# Substitutions in a minibinder against the FDX-ACB domain of phenylalanine--tRNA ligase

The target is the FDX-ACB domain of the phenylalanine--tRNA ligase beta subunit from Paramagnetospirillum magneticum.

Target sequence: SALQPLDRDFAFTLDTGVAADAVVRAARNADKVLISDVAVFDLYEGDKMAAGKKSLAITVTLQPTDKTLTDEDIEAVGAKIVAAVAKATGGELR

Starting minibinder sequence: SEELERFLEENLDRFYYIFGDEEEAEEMRELFRRLAREAPGEEREFYEALFRAFRRLYWRLRAERR

Computed backbone of the complex, before any changes:
Amino acid sequence: SALQPLDRDFAFTLDTGVAADAVVRAARNADKVLISDVAVFDLYEGDKMAAGKKSLAITVTLQPTDKTLTDEDIEAVGAKIVAAVAKATGGELR
Amino acid sequence: SEELERFLEENLDRFYYIFGDEEEAEEMRELFRRLAREAPGEEREFYEALFRAFRRLYWRLRAERR
Repeated sequence: SALQPLDRDFAFTLDTGVAADAVVRAARNADKVLISDVAVFDLYEGDKMAAGKKSLAITVTLQPTDKTLTDEDIEAVGAKIVAAVAKATGGELR
Repeated sequence: SEELERFLEENLDRFYYIFGDEEEAEEMRELFRRLAREAPGEEREFYEALFRAFRRLYWRLRAERR
């Protein structure tokens, strides 16, 4: 595609037992047309998290195919990502 | 550089404690993102390391607020 990709960051609060891969797979599959990559860039389990919780931060790459994305398009795919991660893992968007 | 990035990573919790301000971390993240995009070769790596550190710091501070 000649259209420029767009990166969007998300952070989720997870139970410590949730595998990072489960989050990545859920996010990656939330929109198989638009989402081209998901990468973890931070995992935080420090004392400032609530007991039994950790924070996982990911970057989702959106690759438009036919037109540039509007703010509404970006918001809609974000909602899909949040919903998919919550459903698969119980993770909550921060 | 690799040494800078390791230093920042090893001390990220200290920066988290010292900064304590999500908005400052976001401002620094965006500043270093812009500088990295504009910088020539060697300076680019320096700003990219700082961008990555402040990106991690920002999201950690945001996670604390919920």

All structures and binding outcomes described here are computational predictions, and none comes from an assay.

## 1. R55M

R55M, in helix 3 of the binder, is strongly disfavored by the calculation, so the starting design remains the current lead. The original arginine lies against target F41 and hydrogen bonds to target T59, whereas the methionine candidate has no reliably predicted binding mode. Methionine keeps a long, flexible chain but lacks the guanidinium group, which suggests that nonpolar contact alone is insufficient here.

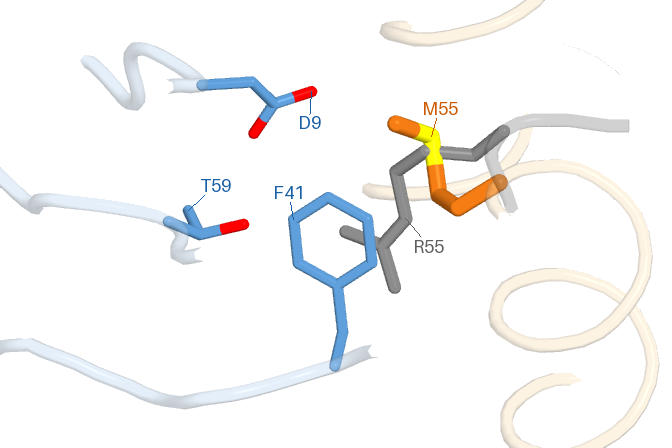
R55M, with the old side chain in gray, the new one in orange and target D9, F41 and T59 in blue. In every panel, a dashed line is a polar contact in that particular model; only those that persist from model to model count as bonds in the text.

## 2. A63W

The calculation is indifferent to A63W in helix 3, and the substitution is not kept. Alanine touches target M49, and the much larger indole also reaches target T13 and R94. Backbone hydrogen bonds appear elsewhere, but binder R55 and W59 lose their hydrogen bonds to target T59 and D9, respectively. The gains and losses may cancel.

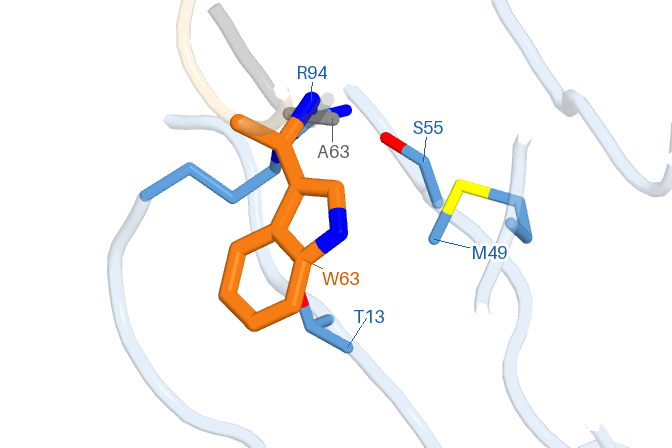
A63W beside target T13, M49, S55 and R94.

## 3. W59Y

W59Y, also in helix 3, is favored by the calculation and becomes the current lead. Tryptophan covers the target strand residues D9, A11 and F41 and hydrogen bonds to D9. Tyrosine covers the same patch without that bond. The smaller ring may sit more easily against the sheet, but the contacts do not themselves explain the gain.

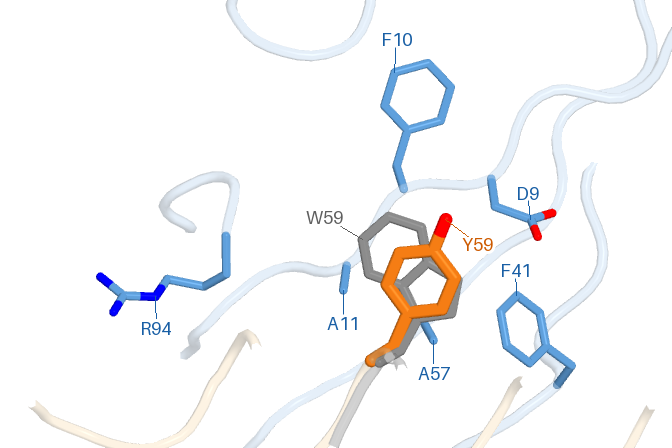
W59Y with target D9, F10, A11, F41, A57 and R94.

## 4. Y16F

Y16F, in helix 1, comes out about level with the current lead and is set aside. Either ring rests against target Y44 and K48, so the tyrosine hydroxyl appears dispensable. A new contact between binder D13 and target Y44, and a backbone hydrogen bond between binder R66 and target R94, bring no net benefit.

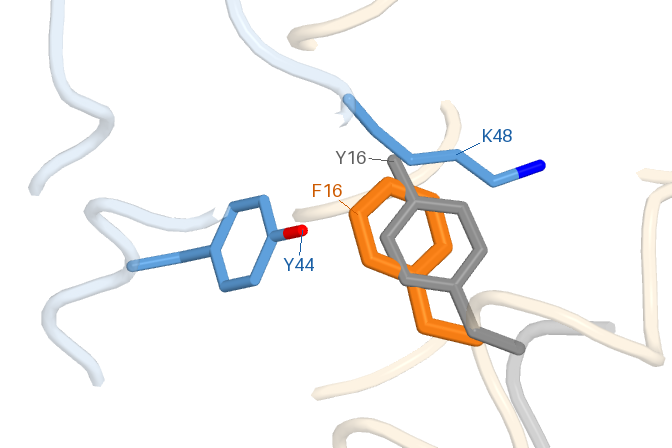
Y16F next to target Y44 and K48.

## 5. Y16W/Y59M

Y16W/Y59M is neither favored nor disfavored, leaving the current lead in place. Binder W16 meets target Y44 and K48 as tyrosine does. In helix 3, M59 preserves the contacts with target D9, A11 and F41 and extends to A57. A flexible nonpolar chain thus seems able to replace the ring on this patch, although the two substitutions could mask each other's effects.

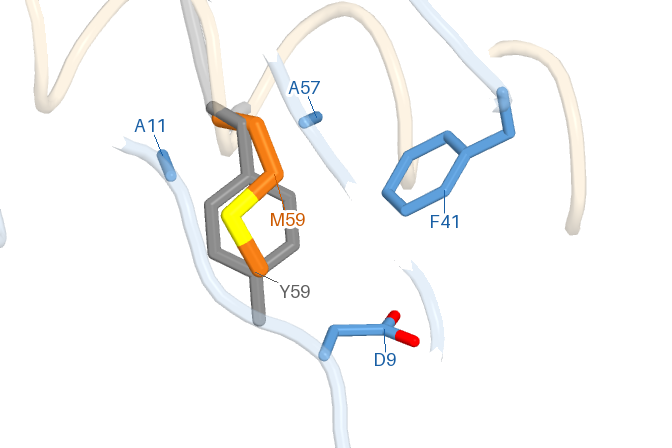
Y59M with target D9, A11, F41 and A57.

## 6. R62Y/E64Y

The calculation strongly disfavors R62Y/E64Y, near the end of helix 3, and the pair is discarded. In the current lead, binder R62 hydrogen bonds with target R94, including its backbone, and binder E64 lies against target K48. With both tyrosines present, the binder cannot be placed with confidence. Loss of the arginine's hydrogen bonding is a plausible cause, but this candidate does not separate it from the added bulk at position 64.

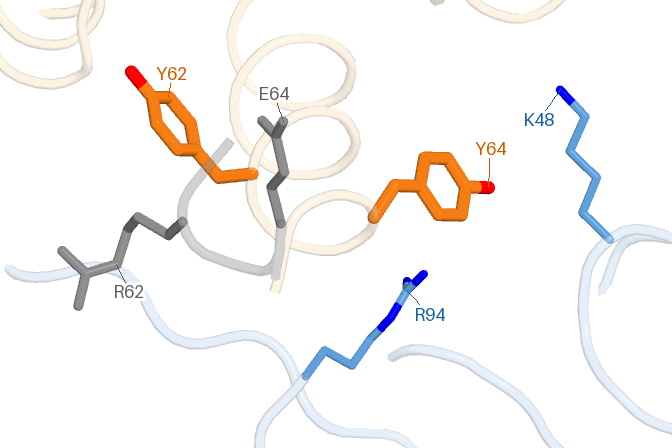
R62Y/E64Y near target K48 and R94, with the old binder superimposed on the new pose.

## 7. D13E/F32Y/R52K/Y59W

D13E/F32Y/R52K/Y59W, spread over all three helices, makes little difference to the calculation and is not retained. Binder D13 only grazes target Y44, and the new E13, Y32 and K52 make no lasting contact with the target. Binder W59 regains its hydrogen bond to target D9, while binder R56 and R60 lose interactions with target D42. Given candidate 3, a penalty for restoring tryptophan might be expected. Its absence suggests that the advantage of tyrosine depends on the surrounding sequence.

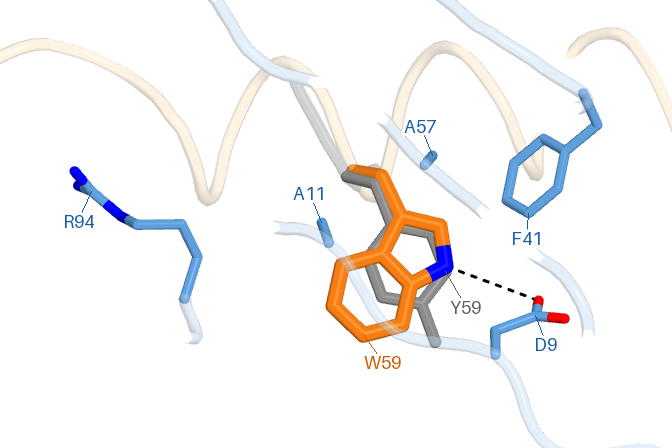
Y59W with target D9, A11, F41, A57 and R94.

## 8. S1M/E64M

S1M/E64M is slightly favored by the calculation, and both substitutions join W59Y in the current lead. Binder residue 1 does not engage the target in either form. In helix 3, E64 touches only target K48, whereas M64 also reaches target Y44, which binder Y16 no longer contacts. Methionine suits an aromatic ring and the aliphatic stem of a lysine, making E64M the likelier contributor, though its effect is not isolated.

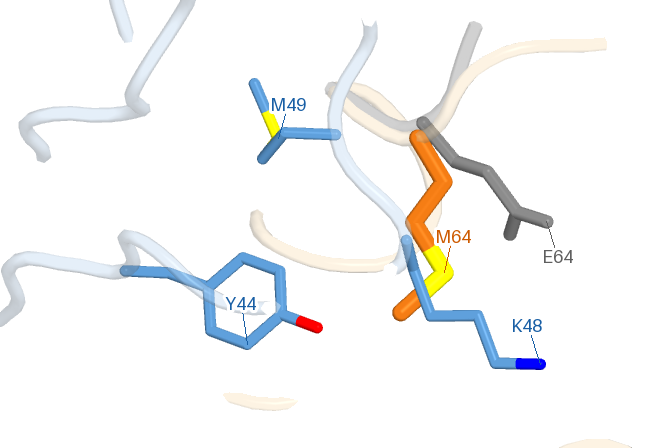
E64M beside target Y44, K48 and M49.

## 9. R55L

R55L is heavily disfavored and goes no further. In the current lead, binder R55 forms a salt bridge with target D9, in addition to lying against target F41 and hydrogen bonding to target T59. Leucine can supply neither polar interaction, and no dependable pose emerges. As with methionine, a hydrophobic side chain appears unable to stand in for arginine.

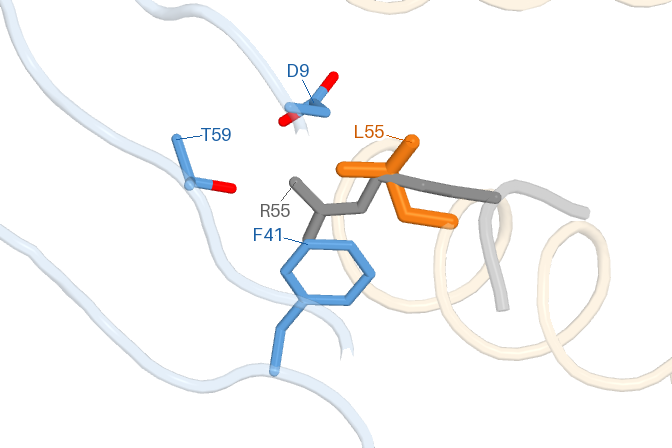
R55L with target D9, F41 and T59.

## 10. E26R

E26R, a charge reversal in helix 2, leaves the prediction essentially unchanged and is not adopted. Neither glutamate nor arginine makes persistent contact with the target, which probably explains why the sign of the charge matters so little here.

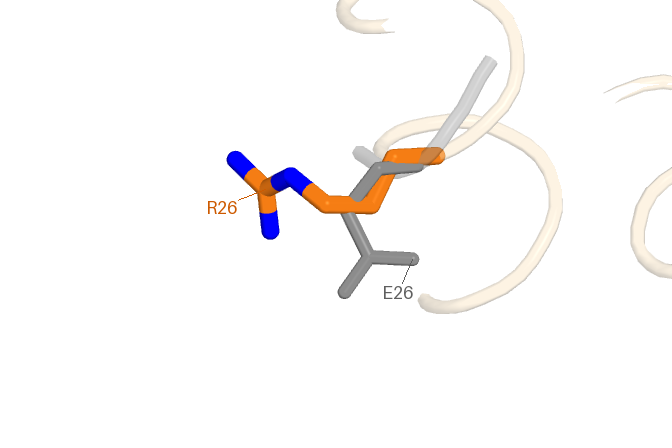
E26R, with no target residue near enough to be shown.

## 11. E26R/F54Y

The calculation shows no preference between E26R/F54Y and the current lead, which stands. Neither position engages the target before or after substitution. Although binder residue 54 directly precedes R55, successive side chains in a helix point in different directions. Nearby, binder R56 exchanges its salt bridge with target D42 for contact with target F41, at no evident cost.

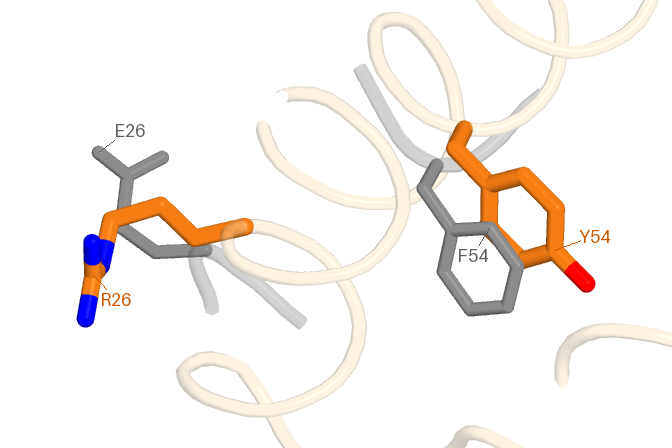
E26R/F54Y, with no target residue within drawing distance.

## 12. Y58F/M64A

Y58F/M64A, in helix 3, is about neutral in the calculation and is not carried forward. Binder residue 58 stays out of the interface with either ring. Alanine at 64 retains contact with target K48 but no longer reaches Y44, and binder R62 gains packing against target R94. The contact between methionine and target Y44 therefore seems to be worth little, consistent with the small gain in candidate 8.

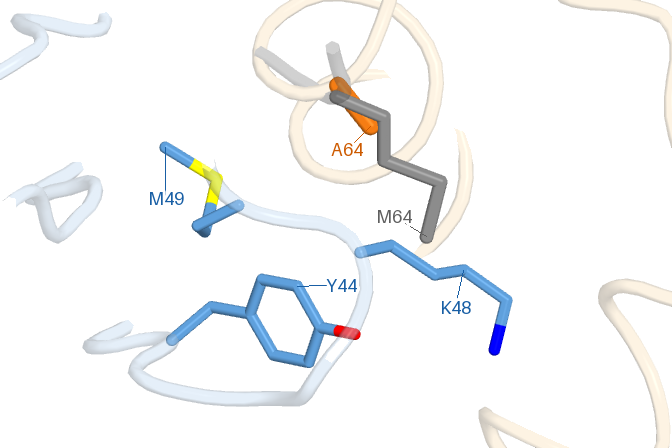
M64A beside target Y44, K48 and M49.

## 13. R29Y/R55E

R29Y/R55E is strongly disfavored by the calculation and is dropped. Binder R29, in helix 2, only brushes target D9, while R55 pairs with that aspartate and also engages target F41 and T59. Glutamate at 55 would put a negative charge next to target D9. The earlier losses at position 55 make R55E the probable cause, although R29Y may contribute. The candidate's predicted placement is too uncertain for its contacts to be interpreted.

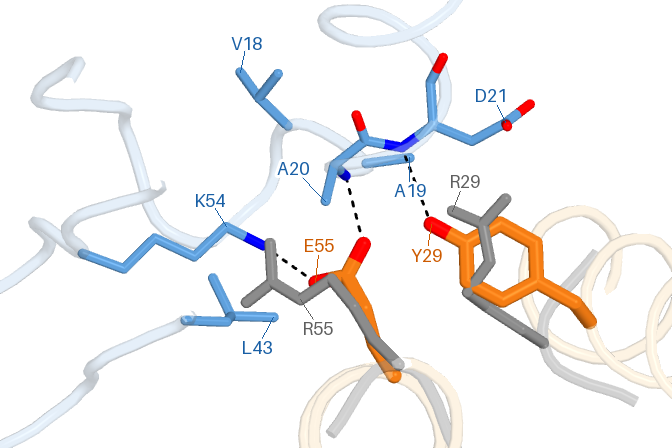
R29Y/R55E with target V18, A19, A20, D21, L43 and K54, with the old binder overlaid on the new pose.

## 14. Y59V

With Y59V the calculation finds no appreciable change, and tyrosine stays. Valine gives up contact with target D9, keeps A11 and F41, and adds A57. In helix 1, binder D13 gains a hydrogen bond to target Y44 and binder Y17 meets target K48. Tolerance of so small a residue suggests that covering target A11 and F41 is the main role of binder position 59, though the helix 1 contacts may be compensating.

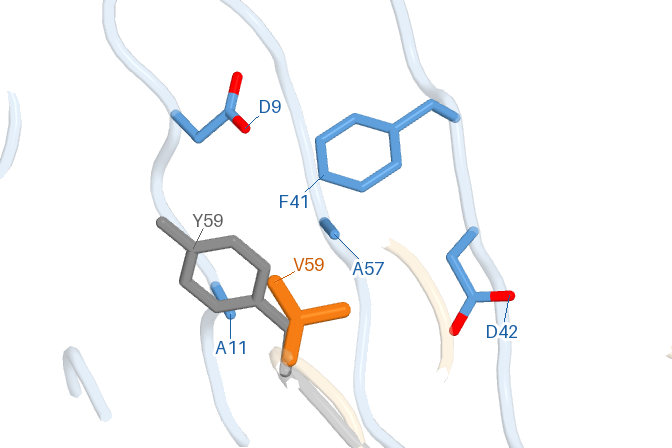
Y59V with target D9, A11, F41, D42 and A57.

## 15. R62E

The calculation disfavors R62E by a wide margin, and arginine is retained. Glutamate still rests against target R94, but the hydrogen bonds made by binder R62 are gone and no salt bridge replaces them. An acid might look like a natural partner for R94, yet the original side chain engages that residue's backbone, to which glutamate cannot donate a hydrogen bond. Binder E9 and D13 also come close to target D42 and D47, respectively, and repulsion between these acids may add to the penalty.

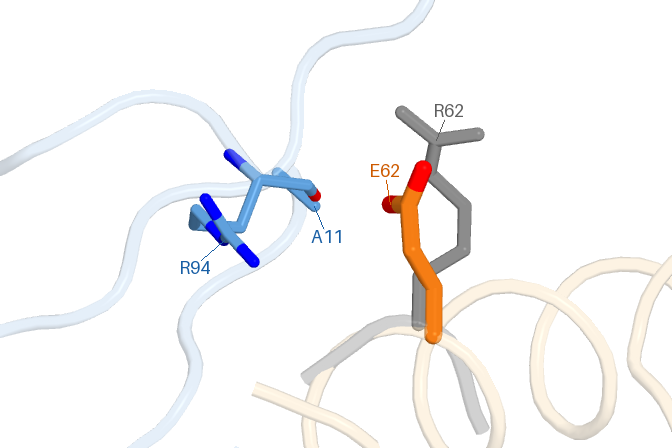
R62E near target A11 and R94.

## 16. R55I/Y59W

R55I/Y59W is sharply disfavored, and neither substitution is kept. In the current lead, binder R55 and Y59 lie one helical turn apart and share target D9 and F41, but the candidate yields no trustworthy arrangement of the complex. Tryptophan at 59 is compatible with the interface in the starting design and candidate 7, so loss of the arginine's charge and hydrogen bonding is the more likely explanation.

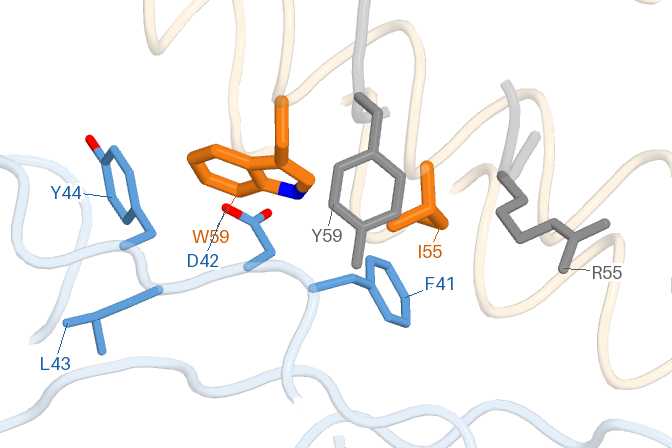
R55I/Y59W with target F41, D42, L43 and Y44, with the old binder aligned to the new pose.

## 17. Y59F

Y59F is on a par with the current lead and does not replace it. Phenylalanine covers target D9, A11 and F41 just as tyrosine does. Binder R56 gains packing and a hydrogen bond at target F41, and binder Y17 touches target K48, without net effect. The hydroxyl at 59 appears unnecessary, in agreement with the methionine and valine candidates.

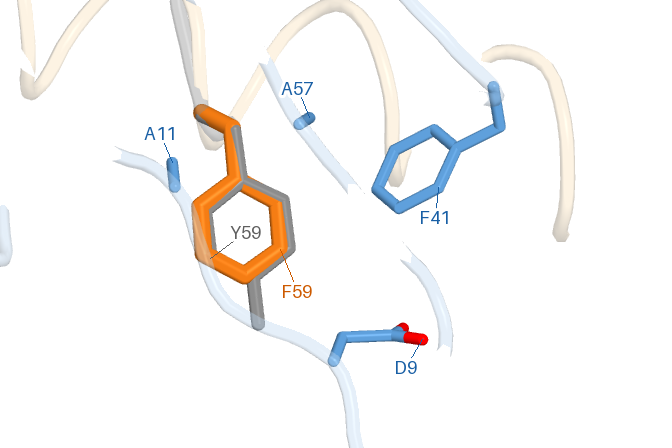
Y59F with target D9, A11, F41 and A57.

## 18. L12F/F15L/D21E/R29K

L12F/F15L/D21E/R29K is favored by the calculation, and all four substitutions enter the current lead. In helix 1, L12 has no stable target contact, whereas F12 lies against target Y44. Binder L15, the loop residue E21 and K29 in helix 2 do not engage the target. Elsewhere, binder D13 gains a salt bridge with target K48 and binder R62 packs against target R94, although binder E9 approaches the like-charged target D42. The aromatic pairing and the salt bridge plausibly account for the gain, but no single substitution can be credited.

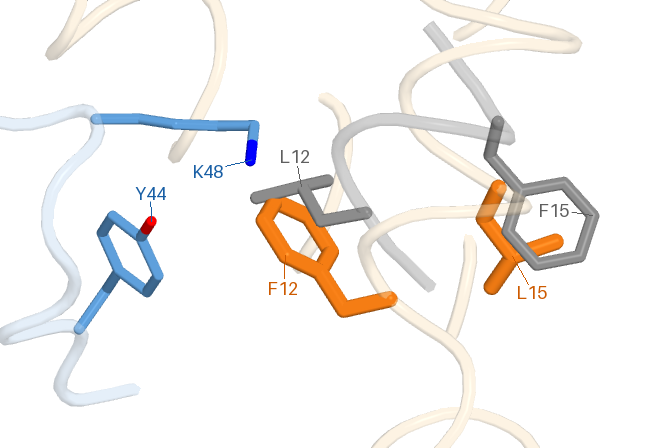
L12F/F15L with target Y44 and K48.

## Final design

The best design overall is candidate 18, which carries S1M/L12F/F15L/D21E/R29K/W59Y/E64M. The calculation strongly favors it over the starting design, and its interface is predicted with moderate confidence.

Final sequence: MEELERFLEENFDRLYYIFGEEEEAEEMKELFRRLAREAPGEEREFYEALFRAFRRLYYRLRAMRR

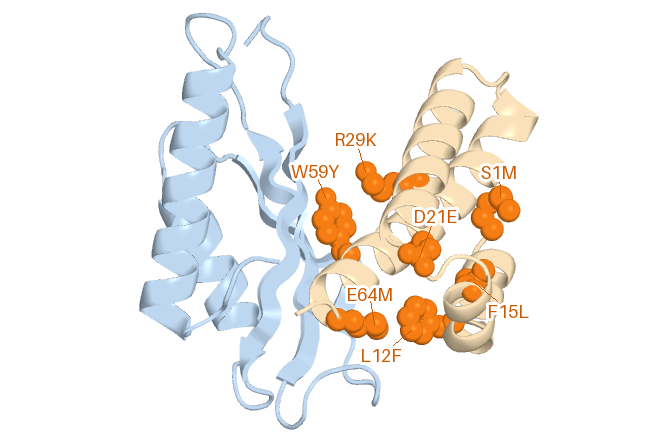
The final complex, with the target in pale blue, the binder in pale orange and side chains that differ from the start as orange spheres.

## What the predictions favor against this target

Helix 3 carries most of the modelled interface, and the clearest preferences are for arginine at binder positions 55 and 62. R55 combines a salt bridge to target D9, packing against target F41 and a hydrogen bond to target T59, while R62 hydrogen bonds to the backbone of target R94. Binder R56 and R60 pair with target D42, but neither is tested by substitution.

At binder position 59, the predictions favor a side chain that covers target A11 and F41. Tyrosine, phenylalanine and valine perform alike, as does methionine in a paired substitution, while tryptophan trails tyrosine in the only direct comparison. Around target Y44 and K48, the favored design presents an aromatic ring at binder position 12, an acid at 13, a ring at 16 and methionine at 64, although the evidence for F12 and M64 comes only from combined substitutions.

The main things to avoid, by these predictions, are nonpolar or acidic replacements for binder R55, glutamate at 62, and the R62Y/E64Y pair. Extra bulk at binder position 63 and changes at the noncontacting positions 26 and 54 bring no predicted benefit.